# Fitting a minibinder to a DUF488 domain-containing protein

The site on this DUF488 domain-containing protein posed a mixed chemical problem: a loop with exposed backbone and basic side chains lay beside a helix bearing both hydrophobic and acidic groups. A binder covering that surface had to make up for the water it displaced.

Target sequence: MKLFTIGYEGATQAQVIDRLKTAGVELVADVRAVASSRIAGFSKTILGESLKAEGLDYLQLRALGTPKAGRDAARKGDVATMHAVFSAHMHEPDAEAAFQQLRHVAGERRVALLCFEADACGCHRSILAGRLAREDGAEVVNL

Starting 67-residue minibinder: SDEEAYDEMLDRHLEEQDQLEDEYPNSFEAVERYERIKERARGLPVRERMRVVRRAFRRAVRAARRQ

In silico complex, binder last:
């Protein structure tokens, strides 16, 4: 299976959608803890409607988002703390259930994980993608 | 500072907006209007930007609740 990741830092909604379509993505899995944005077009309602208009599906997986302590660490550039907080969060039942949902849809559809950061290494999505690569043999493509 | 106060207001609004969209899934028009006003306000001095964006957010919350 191929698994895509995408961040919208420094990009417009149109640019993000173009990258998704060019890659053949069928479903965007929104893995943000807070699915709204200072950047226009990336609140979940607006993003979801724009994706539907372009023939892509949208799935919110809030429980796969980084808790506030991890988001605060990431804002300060402390990626190591963000990764530690997110990794601990993944042991919670709600996060595990959301991960199993992600695994299921990624096995059936071409899925992209969406969060803010342009560089996947600065984002918790790299941990999610890494787990799918290890456990399910996913080939990860960072868009 | 005023920029810090604006950033704090936006962070609160982001969390509240995410919750509002969960509670009122038919809030697309209200959210779109708020985001458009927020984007157009980016060029304003920070104190005026805060007033404009805060008012727009309160209006979006009221509009979403009516739907």
């Amino acid at each position: 299976m191929k698994l895509f990741t995408i961040g919208y830092e420094g990009a417009t909604q149109a640019q993000v959608i173009d990258r998704l379509k060019t890659a053949g993505v069928e479903l965007v899995a929104d893995v943000r803890a807070v699915a709204s944005s200072r950047i226009a077009g990336f609140s979940k309602t607006i993003l979801g409607e724009s994706l539907k208009a372009e023939g892509l599906d949208y799935l919110q997986l809030r429980a796969l988002g980084t808790p506030k302590a991890g988001r605060d660490a990431a804002r300060k550039g402390d990626v190591a703390t963000m990764h530690a907080v997110f990794s601990a969060h993944m042991h919670e039942p709600d996060a595990e259930a959301a991960f199993q949902q992600l695994r299921h849809v990624a096995g059936e559809r071409r899925v992209a994980l969406l969060c803010f950061e342009a560089d996947a290494c600065g984002c918790h999505r790299s941990i999610l993608a890494g787990r799918l690569a290890r456990e399910d043999g996913a080939e990860v493509v960072n868009l | 500072s005023d920029e810090e106060a604006y950033d704090e207001m936006l962070d609160r609004h982001l969390e509240e907006q995410d919750q509002l969209e969960d509670e009122y899934p038919n809030s697309f028009e209200a959210v779109e209007r708020y985001e458009r006003i927020k984007e157009r306000a980016r060029g304003l001095p920070v104190r005026e930007r805060m007033r404009v964006v805060r008012r727009a957010f309160r209006r979006a919350v009221r509009a979403a609740r009516r739907q």

All structures and outcomes here were computed, and experiments might show otherwise. Each trial swapped binder residues in the working design, the best one up to that point.

## Trial 1

The binder received tryptophan in place of Glu15, leucine in place of Asp18, proline in place of Glu21 and asparagine in place of Glu35. These acids had engaged target Arg71, Lys44, Arg62, Thr45 and Gly41. The predicted grip loosened sharply. No reliable pose emerged; lost charge pairing and a proline within a helix were plausible causes.

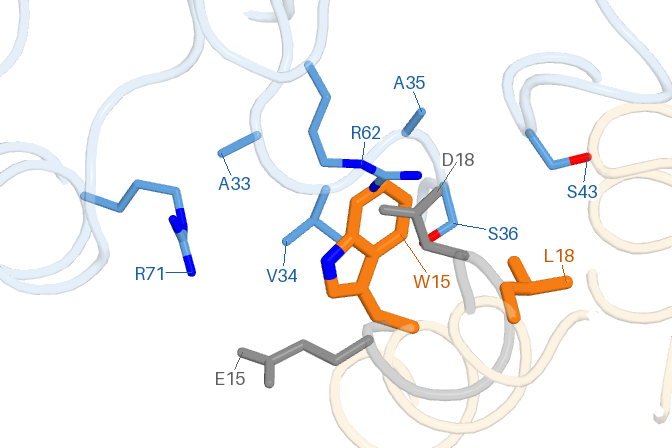
Tryptophan in place of Glu15 and leucine in place of Asp18, overlaid on the earlier pose near target Val34, Arg62 and Arg71 (old side chains gray, new orange, target blue). In every panel, a dashed line is a polar contact in that particular model; only those that persist from model to model count as bonds in the text.

## Trial 2

Tyrosine went in place of both Glu21, which had touched target Lys44 and Thr45, and Phe28, which had rested on target Thr45, Ile46 and Glu49. The modelled complex seemed far more loosely bound. Its geometry was uncertain, but the larger side chains may have fitted poorly.

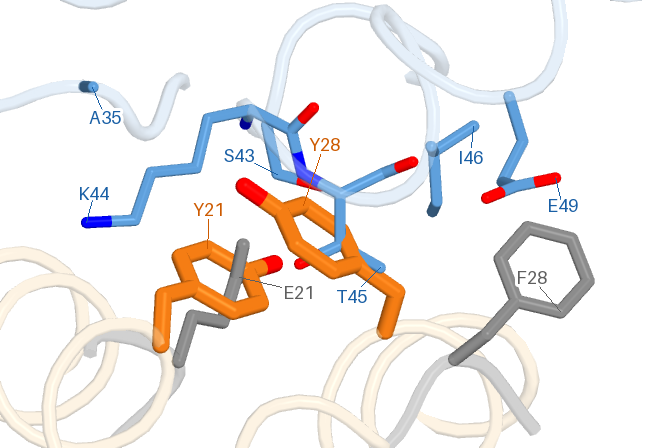
Tyrosine in place of Glu21 and Phe28, overlaid on the earlier pose near target Lys44, Thr45 and Ile46.

## Trial 3

Alanine in place of Asp7 and threonine in place of Asp22 altered the salt-bridge partners of target Arg38, Lys44 and Arg62. The variant was predicted to bind far worse than the working design. It could not be placed reliably, perhaps because this basic surface needed those acids.

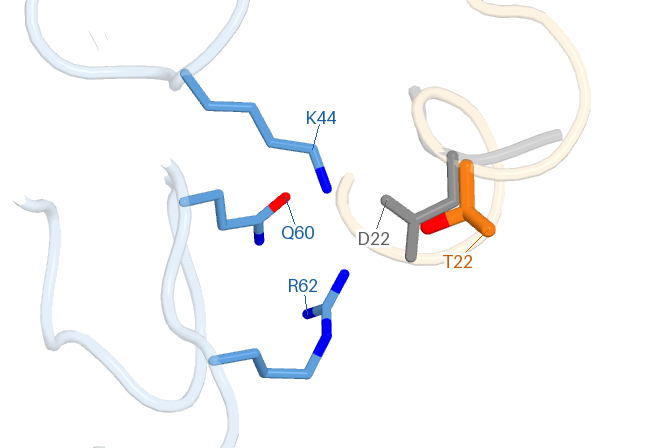
Threonine in place of Asp22, overlaid on the earlier pose near target Lys44 and Arg62.

## Trial 4

Alanine went in place of Phe28, which had lain against the target helix, and arginine in place of Lys38, which had hydrogen-bonded to the backbone of target Ser37. Predicted binding was stronger, and both swaps were kept.

Binder Ala28 only grazed the helix, while binder Glu32 took over from Glu35 in packing against target Ile46. The new arginine bonded to the backbones of target Ser37 and Arg38. Its broad guanidinium group may have suited that loop, though neither swap was tested alone.

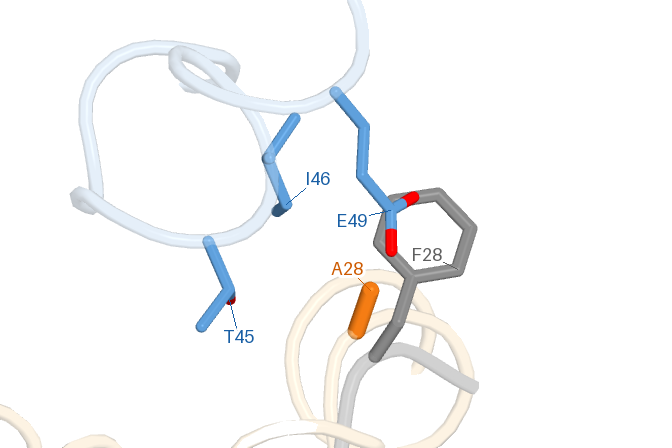
Alanine in place of Phe28, beside target Thr45, Ile46 and Glu49.

## Trial 5

The swaps were serine in place of Asp18, leucine in place of Ala28 and glutamine in place of binder Arg38. The old residues had, respectively, paired with target Lys44 and Arg62, skimmed the helix and held the loop backbone. The computed grip loosened. Leucine made fuller contact, but serine lost the salt bridges and glutamine found no lasting partner, which probably mattered more.

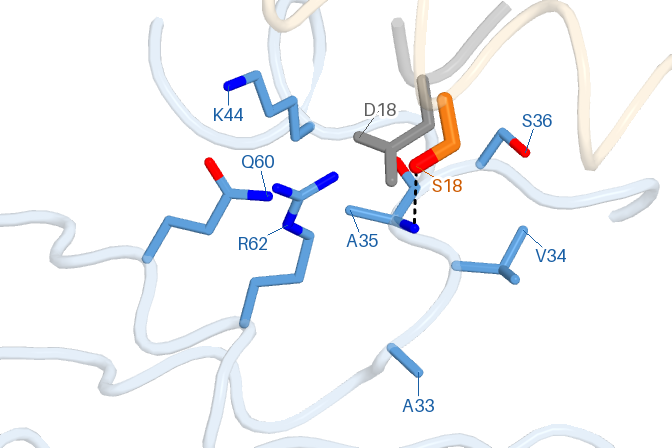
Serine in place of Asp18, near target Ala35, Lys44 and Arg62.

## Trial 6

Isoleucine went in place of both Leu10 and Ser27, and arginine in place of Glu32. These had touched target Arg38, Thr45 (faintly) and Ile46, respectively. The modelled complex seemed more tightly bound, and the variant became the working design.

The isoleucines made much the same contacts as before, while binder Arg32 stayed on target Ile46 and added a salt bridge to target Glu49. Giving that acid an opposite charge was the likeliest benefit, although it was not isolated.

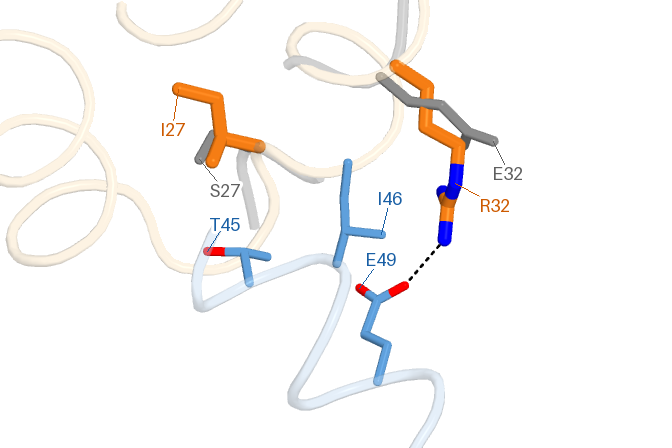
Arginine in place of Glu32 and isoleucine in place of Ser27, near target Thr45, Ile46 and Glu49.

## Trial 7

Glutamine went in place of Ile10, which had leaned on target Arg38, and threonine in place of Leu14, which had covered target Ser36 and Ser37. The variant was expected to bind about equally well and was not adopted. Packing on target Ser36 disappeared, but binder Glu21 gained a hydrogen bond to target Ser43, possibly compensating.

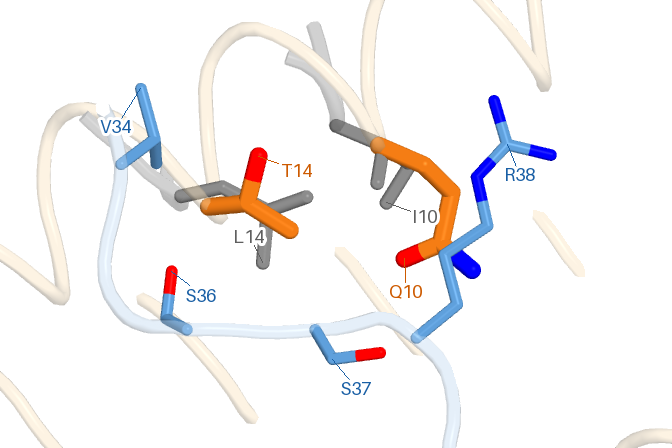
Threonine in place of Leu14 and glutamine in place of Ile10, along target Ser36, Ser37 and Arg38.

## Trial 8

Asparagine went in place of Ala28, which had scarcely reached the target helix, and phenylalanine in place of Val31, which had rested on target Ile46. Computed binding was much weaker. Asparagine hydrogen-bonded to target Thr45, Ile46 and Glu49, while the ring hardly met the target. The new bonds may not have repaid the cost of shedding water, or the ring may have fitted badly.

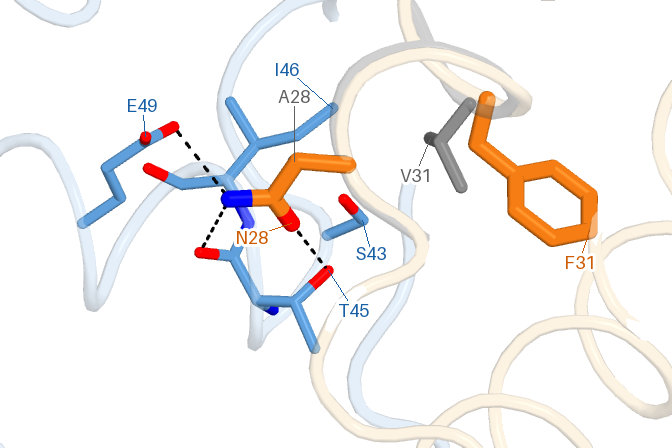
Asparagine in place of Ala28 and phenylalanine in place of Val31, near target Thr45, Ile46 and Glu49.

## Trial 9

The binder took glutamine in place of Asp18, glutamate in place of Gln19 and alanine in place of Val31. Asp18 had engaged target Lys44, Gln60 and Arg62, Gln19 had no regular partner, and Val31 had touched target Ile46. The predicted grip loosened greatly. Binder Gln18 bonded to the backbones of target Ala33 and Ala35 but formed no salt bridges, the probable cost, since the other swaps left their contacts unchanged.

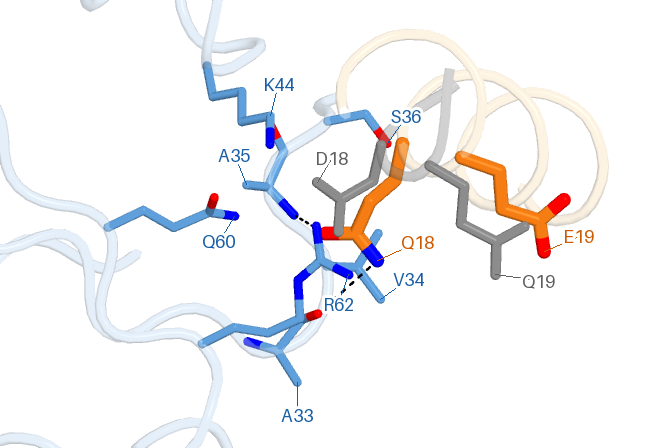
Glutamine in place of Asp18 and glutamate in place of Gln19, with target Ala35, Lys44 and Arg62.

## Trial 10

Glutamate in place of Gln19 and alanine in place of Val31 returned, alongside leucine in place of Ala5 and glutamate in place of Ala30. Only Val31 had steadily touched the target, at Ile46. The modelled complex seemed tighter, and all four swaps were carried forward.

Binder Ala31 kept that contact and the other three stayed off the interface, while binder Glu21 reached target Ser43 and binder Ala28 settled against target Thr45. These shifts did not clearly explain the gain, but the shared swaps pointed to glutamine at position 18 as the liability in trial 9.

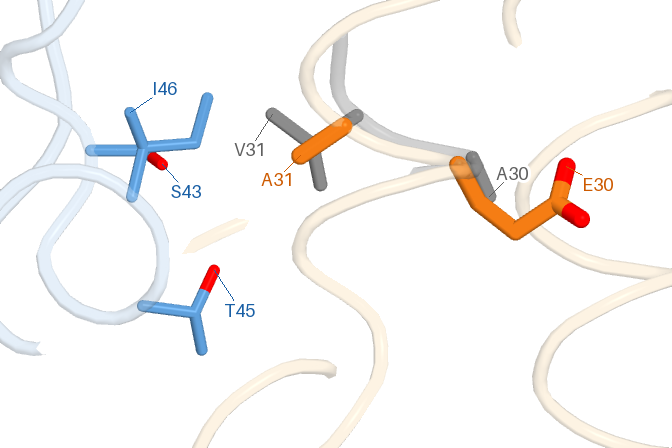
Alanine in place of Val31 and glutamate in place of Ala30, with target Ser43, Thr45 and Ile46.

## Trial 11

Lysine went in place of Asp22, glycine in place of Ala28 and methionine in place of Arg32. The aspartate had paired with target Lys44 and Arg62; the others had covered target Thr45, Ile46 and Glu49. The variant was predicted to bind much worse. It had no dependable pose, but lysine probably faced repulsion, and glycine may have destabilized the binder's helix.

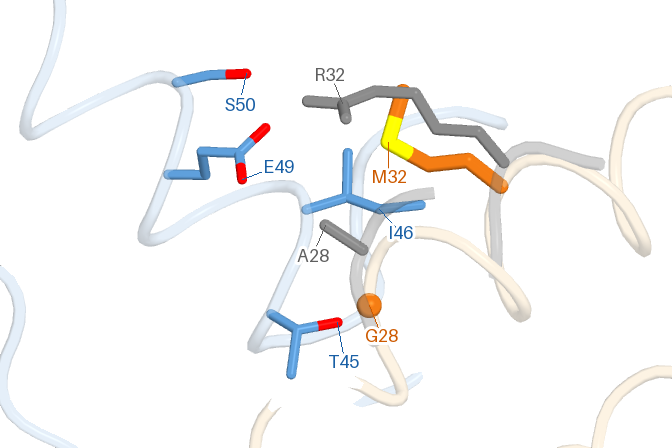
Methionine in place of Arg32 and glycine in place of Ala28, overlaid on the earlier pose near target Ile46 and Glu49.

## Trial 12

This trial put asparagine in place of Asp7, serine in place of Asp18, aspartate in place of Glu21 and arginine in place of Ala31. Their partners had included target Arg38, Arg62, Thr45 and Ile46, respectively. Predicted binding was far weaker. The arginine lay against target Ser43 and Ile46, but binder positions 7 and 18 lost their salt bridges and the shorter Asp21 lost its hydrogen bonds, suggesting that charge and reach mattered.

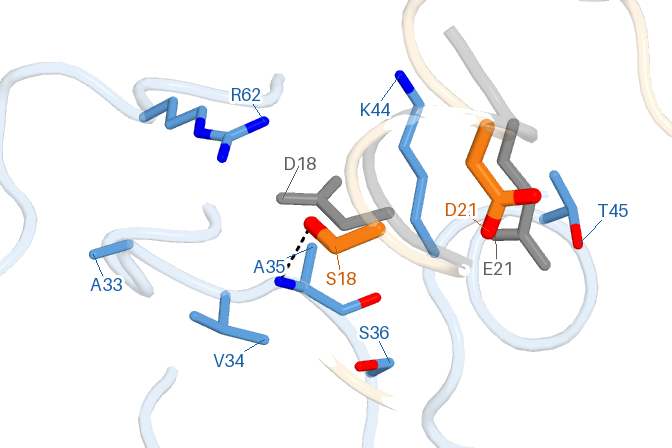
Serine in place of Asp18 and aspartate in place of Glu21, near target Lys44, Thr45 and Arg62.

## Trial 13

Aspartate went in place of Ile10, glutamate in place of both Asp18 and Asp22, and glutamine in place of Glu35. The isoleucine had touched target Arg38, the aspartates target Lys44 and Arg62, and Glu35 target Ala40, Gly41 and Ile46. The computed grip slackened severely. Without a trustworthy pose the cause remained unclear, though the longer acids may have been misaligned.

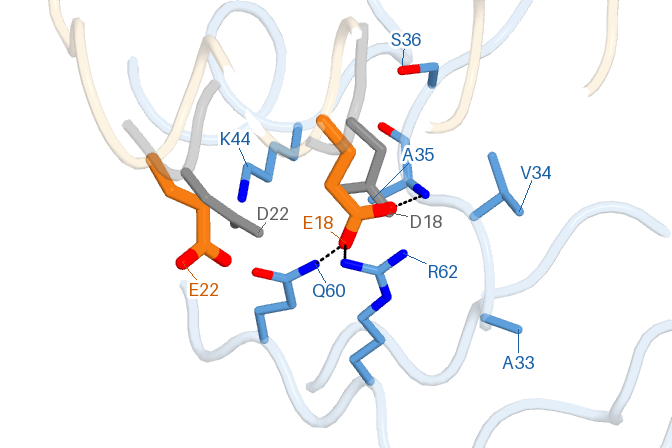
Glutamate in place of Asp18 and Asp22, overlaid on the earlier pose near target Lys44 and Arg62.

## Trial 14

Glutamate went in place of Asp7 and aspartate in place of Arg32, the respective salt-bridge partners of target Arg38 and Glu49. The modelled complex seemed much looser. Binder Glu7 kept its bridge but lost the backbone hydrogen bond. Binder Asp32 still touched target Ile46 but could not pair with target Glu49, a likely contributor.

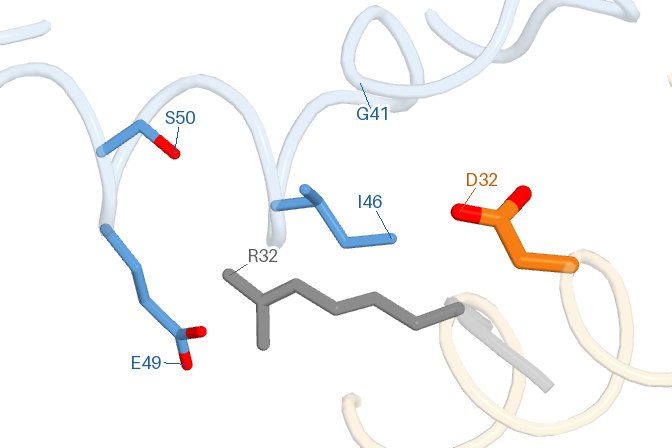
Aspartate in place of Arg32, near target Ile46 and Glu49.

## Trial 15

Arginine went in place of Ile10, which had packed against target Arg38, and leucine in place of Ala28, which had met target Thr45 and Ile46. The variant was expected to bind far worse. Leucine extended to target Glu49, while the new arginine sat close to target Arg38, whose salt bridges to binder Asp7 and Asp11 vanished. Like-charge repulsion probably contributed.

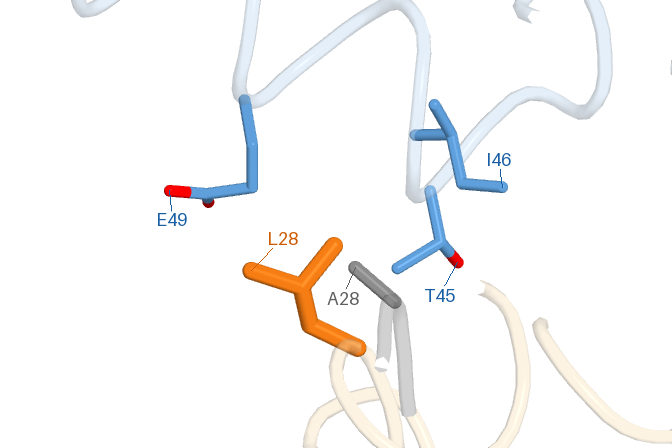
Leucine in place of Ala28, beside target Thr45, Ile46 and Glu49.

## Trial 16

Serine went in place of Ala28 and valine in place of Glu35. Both old residues had touched target Ile46, and the glutamate had bonded to the backbone of target Gly41. Computed binding was much weaker. Serine hydrogen-bonded to target Glu49 and valine touched only target Ala40, so lost packing and the missing backbone bond were plausible causes.

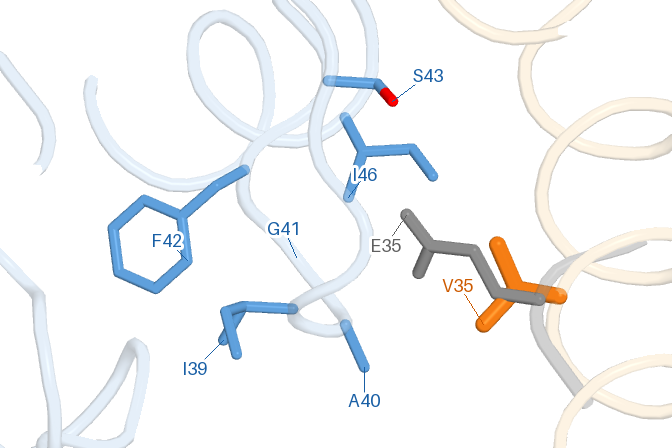
Valine in place of Glu35, near target Ala40, Gly41 and Ile46.

## The resulting design

The best design came from trial 10, included the swaps of trials 4 and 6, and was predicted to bind far better than the start, with a confidently modelled interface.

Final sequence: SDEELYDEMIDRHLEEQDELEDEYPNIAEEARRYERIRERARGLPVRERMRVVRRAFRRAVRAARRQ

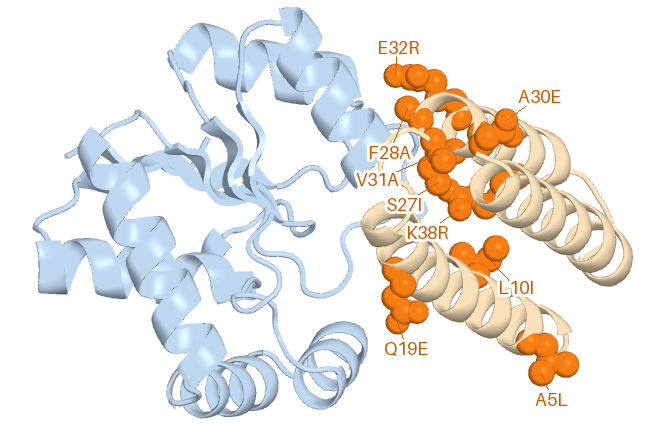
The final complex, with the target pale blue, the binder pale orange and side chains changed from the start as orange spheres.

## What this target wants

On the binder's first helix, the predictions favored acids facing the target's basic residues: Asp7 and Asp11 for target Arg38, Glu15 for target Arg71, and Asp18 and Asp22 for target Lys44 and Arg62. Binder Glu21 had the length to hydrogen-bond along target Ser43 to Thr45. Binder positions 10 and 14 accepted hydrophobic or neutral polar residues.

On the second helix, they favored alanine at 28 and 31 against target Ile46, arginine at 32 for target Glu49, and glutamate at 35 and arginine at 38 for the target's loop backbone.

They disfavored variants that neutralized or resized the interface acids, put a charge at 10, removed the positive charge at 32 or replaced the alanine at 28, even when new contacts appeared. Because swaps always came in groups, each single-position preference remained an inference.